# Mutating a minibinder against a Roadblock/LAMTOR2 domain protein

The target is a Roadblock/LAMTOR2 domain-containing protein from Nitrospirota.

Target sequence: MIQKIVEDLVTSVRGGQAAIFIDGDGESIAHTGSTIVDLKLIGAWKEIHFDQIKEITERLSLGKVHAVLFSQDEGNVLVAPVAEEYCLMLFISSLADVREAMVNIERATMQLKRDIDE

Starting binder sequence: DNVEELAEEVAEMLKDGDLVVIELIVDDEDGDEEDVYVSIYKKDGDYKVAVTKDLEDLFNILDAIKYIER

A model of the two together, with the target as the first chain:
Amino acid sequence: MIQKIVEDLVTSVRGGQAAIFIDGDGESIAHTGSTIVDLKLIGAWKEIHFDQIKEITERLSLGKVHAVLFSQDEGNVLVAPVAEEYCLMLFISSLADVREAMVNIERATMQLKRDIDE
Amino acid sequence: DNVEELAEEVAEMLKDGDLVVIELIVDDEDGDEEDVYVSIYKKDGDYKVAVTKDLEDLFNILDAIKYIER
Repeated sequence: MIQKIVEDLVTSVRGGQAAIFIDGDGESIAHTGSTIVDLKLIGAWKEIHFDQIKEITERLSLGKVHAVLFSQDEGNVLVAPVAEEYCLMLFISSLADVREAMVNIERATMQLKRDIDE
Repeated sequence: DNVEELAEEVAEMLKDGDLVVIELIVDDEDGDEEDVYVSIYKKDGDYKVAVTKDLEDLFNILDAIKYIER
């Protein structure tokens, strides 16, 4: 079920390129997409940056991080937390509909959280 | 304000041309949760920040940044 949730996320978003579901240690639980070679490496780096943003936000009492969009020369990645230590990353083209991506990644995180809690 | 401090610390992680959008869930005065979007754009060794609760306003900001990057 986890692999299907990750696959469905990519196909649900116009401009979706790849996705990876990562545990708290940076290890890939499931992934899909057009290129796999650097997906695990890029995902580990983005998880580090995402965790730093979460830590800063918590320290400054600014609420909870629901998602982070990284738009950089190397690509666009939308990252959302799943439970306490996991995260889900969706790689999208520069022309993708960010609203569509945000709606669909939120749905996927809820589905993944349900599967993990069981 | 703590948002400016967040933007400053996040901007240290960024290289020129990078954009980060952070979606926060915050409690309002009535105890309800609301979305706040913080956009941080790094350019020329400096950074700019925009804060909005309105998703349409966020997309206008993102479009403006894409136009400048051209």

Every structure and binding outcome here was computed, not measured.

## 1. L19->H/E56->Y/K66->I

In the starting binder, the first working design, L19 on strand 1 packed against target S71. On helix 2, E56 formed a salt bridge with target R99, and K66 grazed target S94.

The predicted interface came out worse, so the mutations were dropped. H19 kept its backbone hydrogen bond to target S71 but lost the packing, while Y56 and I66 made no steady contact. The lost packing, the lost charge pair or both could be responsible.

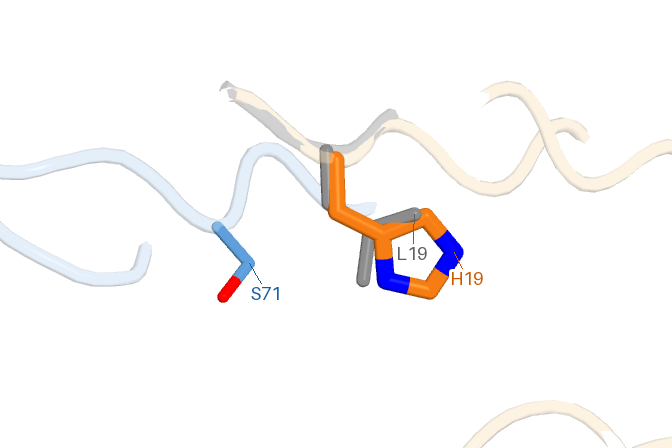
L19->H beside target S71, with the old side chain gray, the new one orange and target residues blue. Here and below, any dashes link polar atoms that lie close in one sampled model; the text follows the consensus of the predictions, so the two can differ.

## 2. D18->L/Y37->V/F59->L

Binder D18 on strand 1 hydrogen-bonded to target Q72. Y37 on strand 2 lay against target M102, and F59 on helix 2 against target V98 and R99.

This set was likely detrimental to binding and was discarded. L18 still touched target Q72, but leucine's side chain cannot hydrogen-bond. V37 fell short of the target, L59 kept only target R99, and binder K15 lost its salt bridge to target E74. The cost may have been spread among these losses.

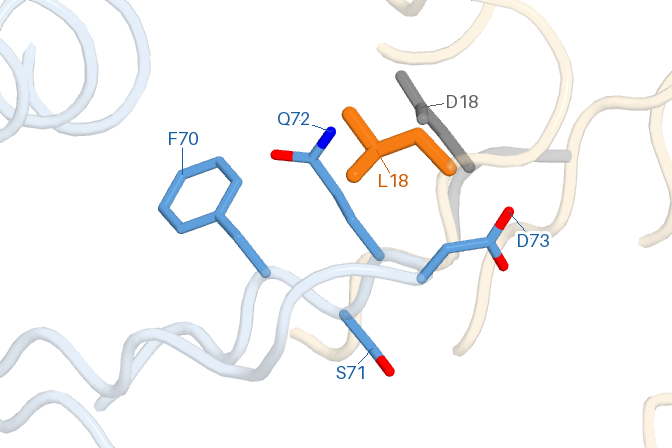
D18->L with target F70, S71, Q72 and D73.

## 3. D18->E/F59->E

Glutamate replaced both the binder's hydrogen-bonding partner for target Q72 and its ring against target V98 and R99.

This variant was probably a weaker binder than the working design, which stayed. E18 only brushed target Q72, suggesting that the right charge on a longer side chain was not enough. E59 sat near the like-charged target D97, and binder K15 again lost its salt bridge.

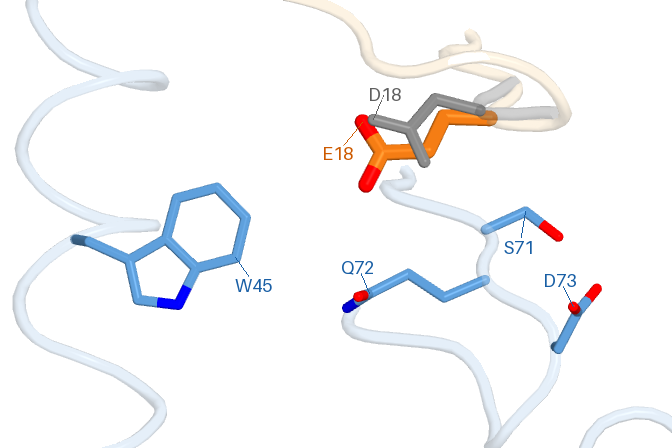
D18->E with target W45, S71, Q72 and D73.

## 4. L6->M/E9->Q

On binder helix 1, L6 packed against target I56 and L62. E9 touched target I56 and paired with target R59.

Predicted affinity stayed where it was, and neither mutation was kept. M6 covered the same hydrophobic residues, while Q9 traded the salt bridge for a hydrogen bond, so the charge there seemed dispensable.

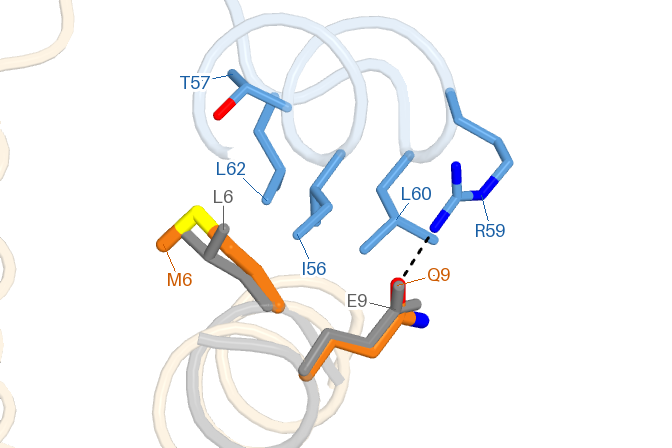
L6->M/E9->Q with target I56, T57, R59, L60 and L62.

## 5. E9->N/V21->M

Binder E9 held the salt bridge to target R59. V21, on strand 1, met target L69 through both backbone and side chain.

The modelled outcome was no real change in binding, so the working design stood. N9 kept only target I56, while M21 retained target L69 and reached target M102. Either both changes were minor or they cancelled.

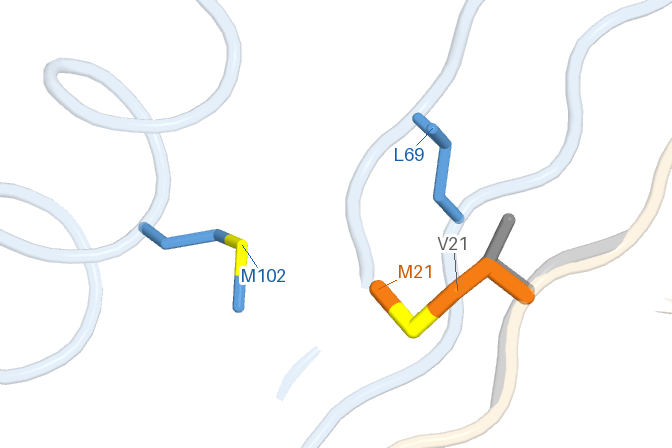
V21->M with target L69 and M102.

## 6. M13->L/V21->A/Y37->K

Binder M13, on helix 1, lay across target H49, Q52 and I53. V21 packed on target L69, and Y37 on target M102.

The interface was predicted to be poorer, and the set was rejected. L13 touched only target Q52, A21 kept just its backbone bond, and K37 made no steady contact. Thinner packing at three sites probably explained the loss, though their shares could not be separated.

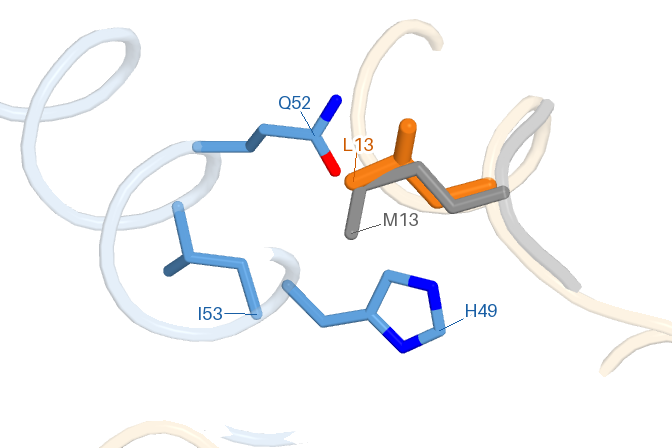
M13->L with target H49, Q52 and I53.

## 7. L24->Y/E56->D

Binder L24 on strand 1 rested against target V65, and E56 paired with target R99.

The pair was likely neutral for binding and was not adopted. Y24 added packing on target T57 and L62, plus a hydrogen bond to that threonine, while D56 preserved the salt bridge. There was apparently room for a ring at 24, but no evident reward.

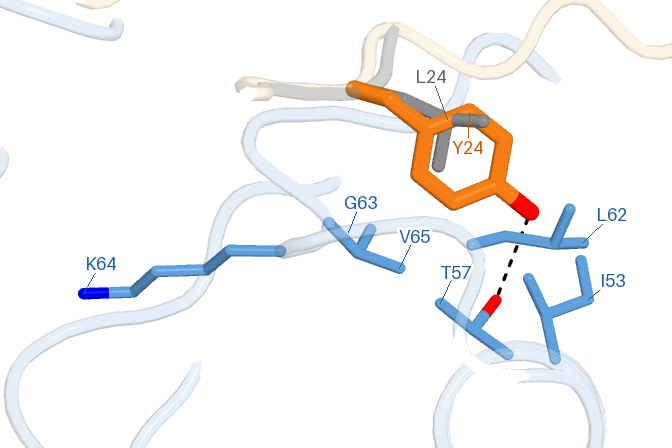
L24->Y with target I53, T57, L62, G63, K64 and V65.

## 8. E5->Q/L19->M

Binder E5 on helix 1 leaned on target L60, and L19 on target S71.

This variant probably bound as well as the working design, which was retained. Both contacts survived, presumably because glutamine packs much like glutamate and methionine can stand in for leucine.

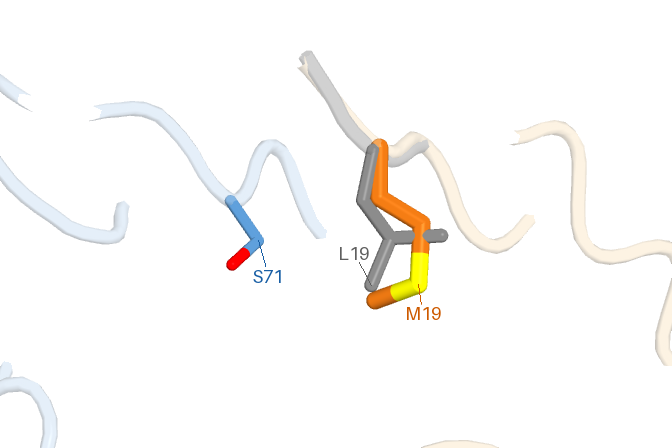
L19->M beside target S71.

## 9. L19->M/E23->Q/L55->F

Binder L19 and E23 belonged to the strand pairing, L19 with target S71 and E23 with target H66 and A67. L55 on helix 2 packed against target R99.

Computed affinity held level, so nothing was carried forward. M19 and Q23 preserved the pairing, as expected for bonds made by the backbone. F55 also reached target M102, without a net benefit in this combination.

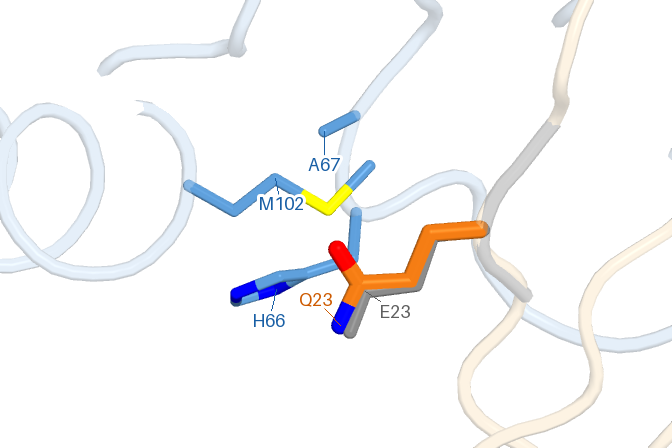
E23->Q with target H66, A67 and M102.

## 10. N2->F/L24->M/F59->Q

Binder N2 on helix 1 hydrogen-bonded to the backbone of target L60 and touched target L60 and L62. L24 contacted target V65, and F59 target V98 and R99.

No real change in binding was predicted, and the working design stayed. F2 kept only target L62, M24 added target T57 and L62, and Q59 hydrogen-bonded to the backbone of target V98. Binder L62 also packed against that valine, so gains may have offset losses.

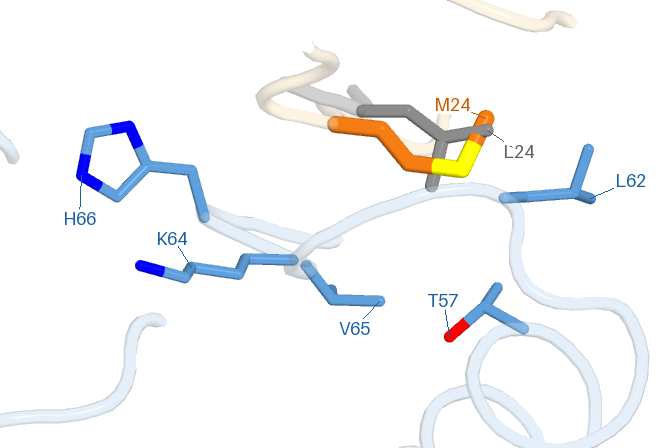
L24->M with target T57, L62, K64, V65 and H66.

## 11. L6->Y/E23->Q/V26->A

Binder L6 sat against target I56 and L62, E23 paired with target H66 and A67, and V26 on strand 1 skimmed target L62.

The modelled interface was about as good as before, and the mutations were set aside. Q23 kept the pairing and A26 stayed peripheral. Y6 added target L60 and a hydrogen bond to target T57, but binder N2 and I22 each lost some packing, perhaps the price of fitting the ring.

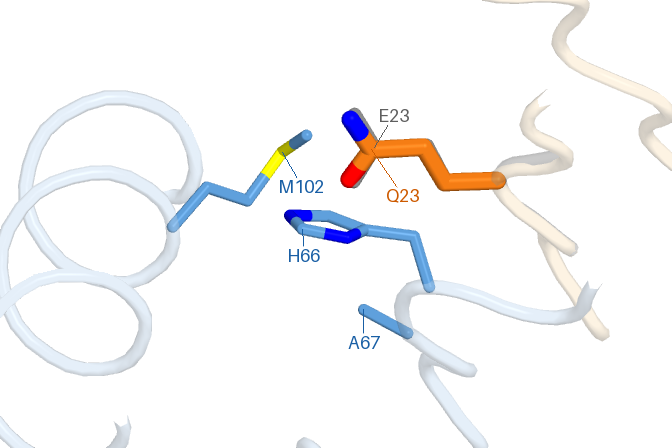
E23->Q with target H66, A67 and M102.

## 12. K15->E/K66->H

Binder K15, in the loop before strand 1, formed a salt bridge with target E74. K66 only grazed target S94.

These mutations were likely neutral for binding and were left out. Neither new residue made steady contact. Since even charge reversal was tolerated, losing this salt bridge probably did not explain designs 2 and 3.

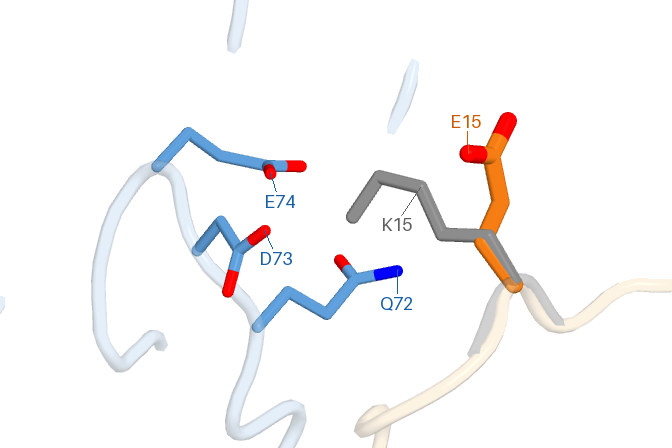
K15->E with target Q72, D73 and E74.

## 13. E9->Q/V21->A/F59->S

Binder E9 paired with target R59, V21 packed on target L69, and F59 covered target V98 and R99.

The variant was probably an equally good binder, leaving the working design in place. Q9 hydrogen-bonded to target R59, while A21 and S59 gave up packing. Binder L58 and L62 gained contact with target M102 and V98 respectively, possibly compensating. This made M13->L and Y37->K the likelier culprits in design 6.

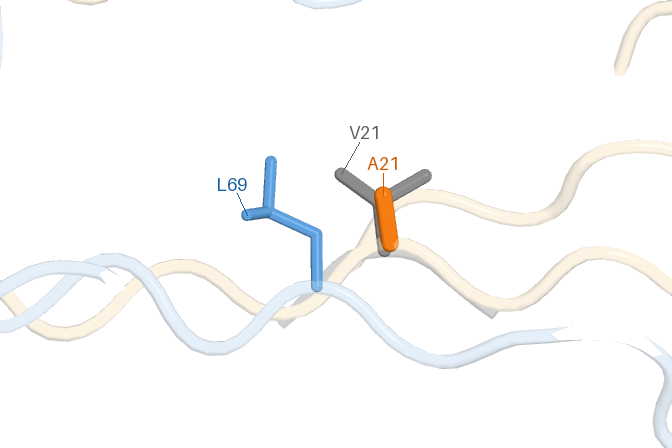
V21->A beside target L69.

## 14. D18->L/L24->V/I25->V

On binder strand 1, D18 hydrogen-bonded to target Q72 and L24 touched target V65. I25 paired with the backbone of target K64 and packed on target H66.

Predicted affinity fell, and the set was dropped. V25 kept its contacts, V24 swapped target V65 for T57 and G63, and L18 packed on target F70 and Q72 without the hydrogen bond. That missing bond, shared with designs 2 and 3, was a plausible cause.

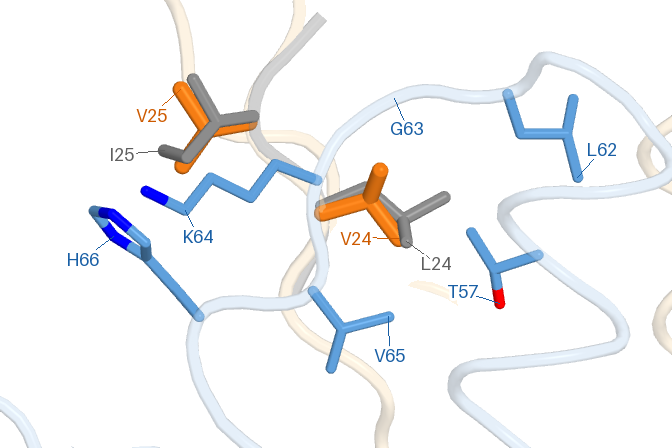
L24->V/I25->V with target T57, L62, G63, K64, V65 and H66.

## 15. V20->R/I25->T

Binder V20, on strand 1, packed against target F70, and I25 against target H66.

The computed outcome was a loss of binding, so both were discarded. R20 still touched target F70 but brought a charge to a hydrophobic site, and T25 kept only its backbone bond. Binder D18 also lost its hydrogen bond and K15 its salt bridge, suggesting that this end of the strand was disturbed.

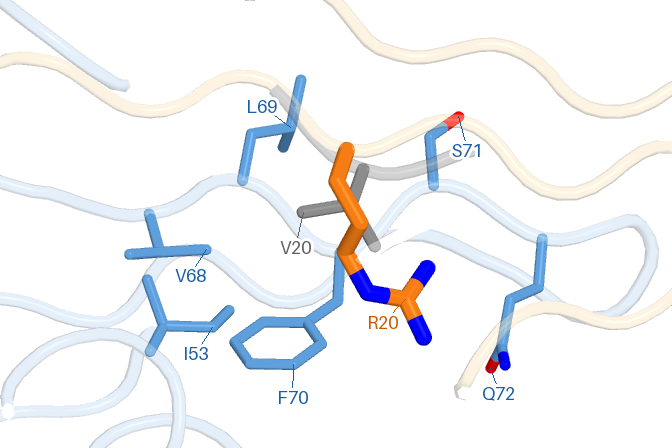
V20->R with target I53, V68, L69, F70, S71 and Q72.

## 16. V20->I/F59->I/L62->I

Binder V20 contacted target F70. On helix 2, F59 lay against target V98 and R99, while L62 had no steady contact.

The predicted interface improved, and this became the working design. I20 and I59 kept their predecessors' partners, I62 brushed target L69 and V98, and binder L58 packed on target M102. A snugger hydrophobic fit was plausible, but the contacts did not single out any mutation.

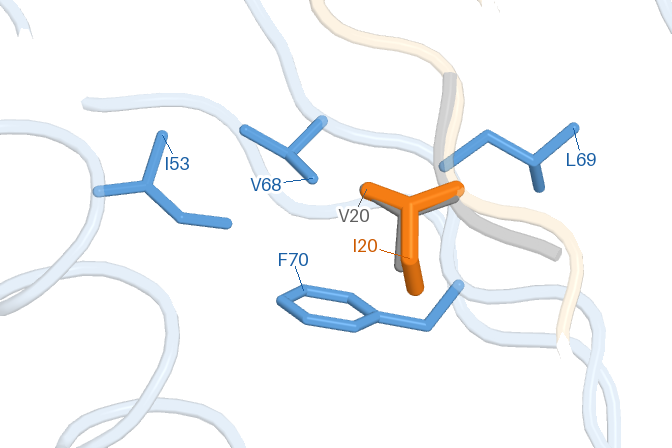
V20->I with target I53, V68, L69 and F70.

## 17. V3->I/L19->M

Binder V3 on helix 1 made only glancing contact with target L62, and L19 packed on target S71.

Relative to design 16, the pair was likely neutral for binding and was not kept. I3 packed more fully on target L62 and M19 preserved its contacts. A little more carbon at the edge of the interface seemed to add little.

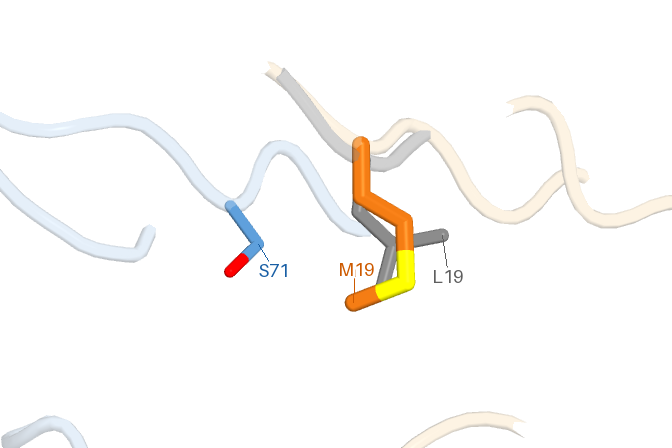
L19->M beside target S71.

## 18. L55->F/I62->V

On binder helix 2, L55 packed against target R99, and I62 lightly touched target L69 and V98.

This variant was probably the stronger binder and replaced the working design. F55 spread across target R99, M102 and V103, V62 just grazed target V98, and binder R70 gained hydrogen bonds to target S71. The ring may have helped, but L55->F brought no gain in design 9, so any benefit probably depended on the accompanying residues.

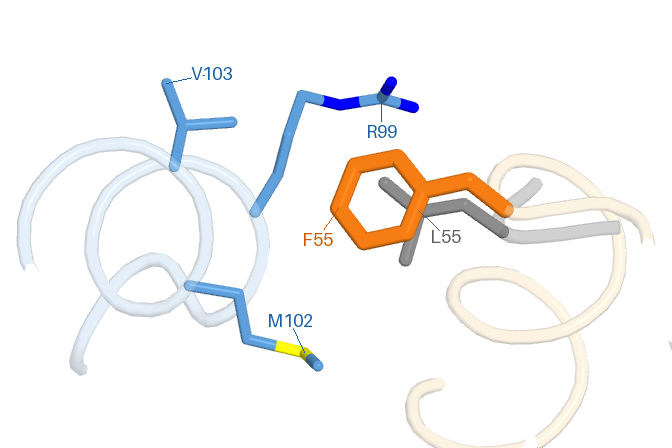
L55->F with target R99, M102 and V103.

## 19. L19->M/E34->Q/K42->I

Binder L19 packed on target S71. E34 and K42, on strand 2, had no steady target contact.

Predicted affinity dropped, and design 18 stayed. M19 kept its contacts and the other two made none, but binder R70 lost its hydrogen bonds to target S71. L19->M had been tolerated before R70 made those bonds, so it may have interfered here, or the strand 2 mutations acted indirectly. The contacts did not settle it.

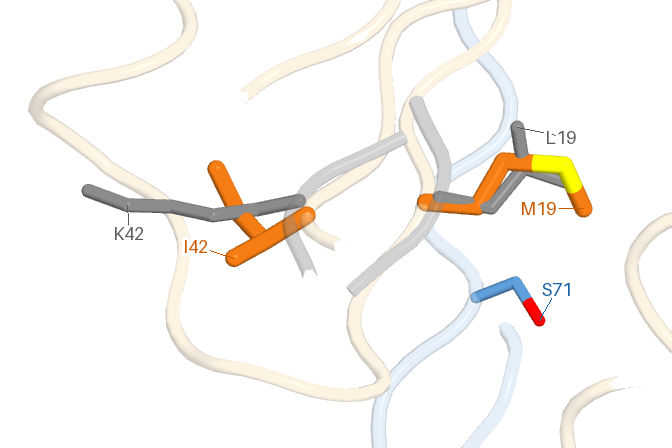
L19->M/K42->I with target S71.

## What this target wants from a binder

Design 18 was best overall, with a confidently modelled interface and better predicted binding than the start. It carried V20->I/L55->F/F59->I/L62->V.

Final binder sequence: DNVEELAEEVAEMLKDGDLIVIELIVDDEDGDEEDVYVSIYKKDGDYKVAVTKDFEDLINIVDAIKYIER

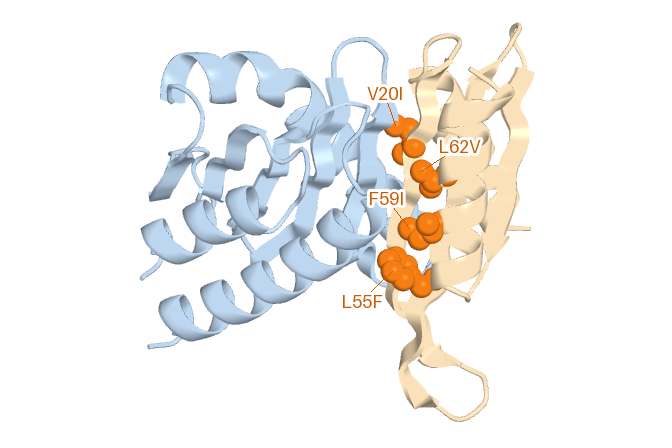
The final complex, with the target pale blue, the binder pale orange and side chains that differ from the start as orange spheres.

The predictions favor a binder strand whose backbone, at positions 19, 21, 23 and 25, pairs with the target strand from K64 to S71. They favor hydrophobic side chains along it, notably I20 against target F70 and I22 against target I53, V65 and V68, with aspartate at 18 to hydrogen-bond target Q72.

On one flank, the favored binder puts L6 on target I56 and L62, and M13 across target H49, Q52 and I53. On the other, it covers target V98, R99, M102 and V103 with Y37, F55, L58 and I59, keeps a small hydrophobic residue at 62, and offers target R99 an acid at 56. Binder R70 bonding to target S71 also went with better predicted binding.

Binder positions 9, 15, 21 and 23 looked forgiving, and larger residues at 6 and 24 added contacts without predicted gain. The predictions argue against replacing D18, M13 or Y37, putting arginine at 20 or an acid at 59, and removing the acid at 56, although each of these was tested only alongside other mutations.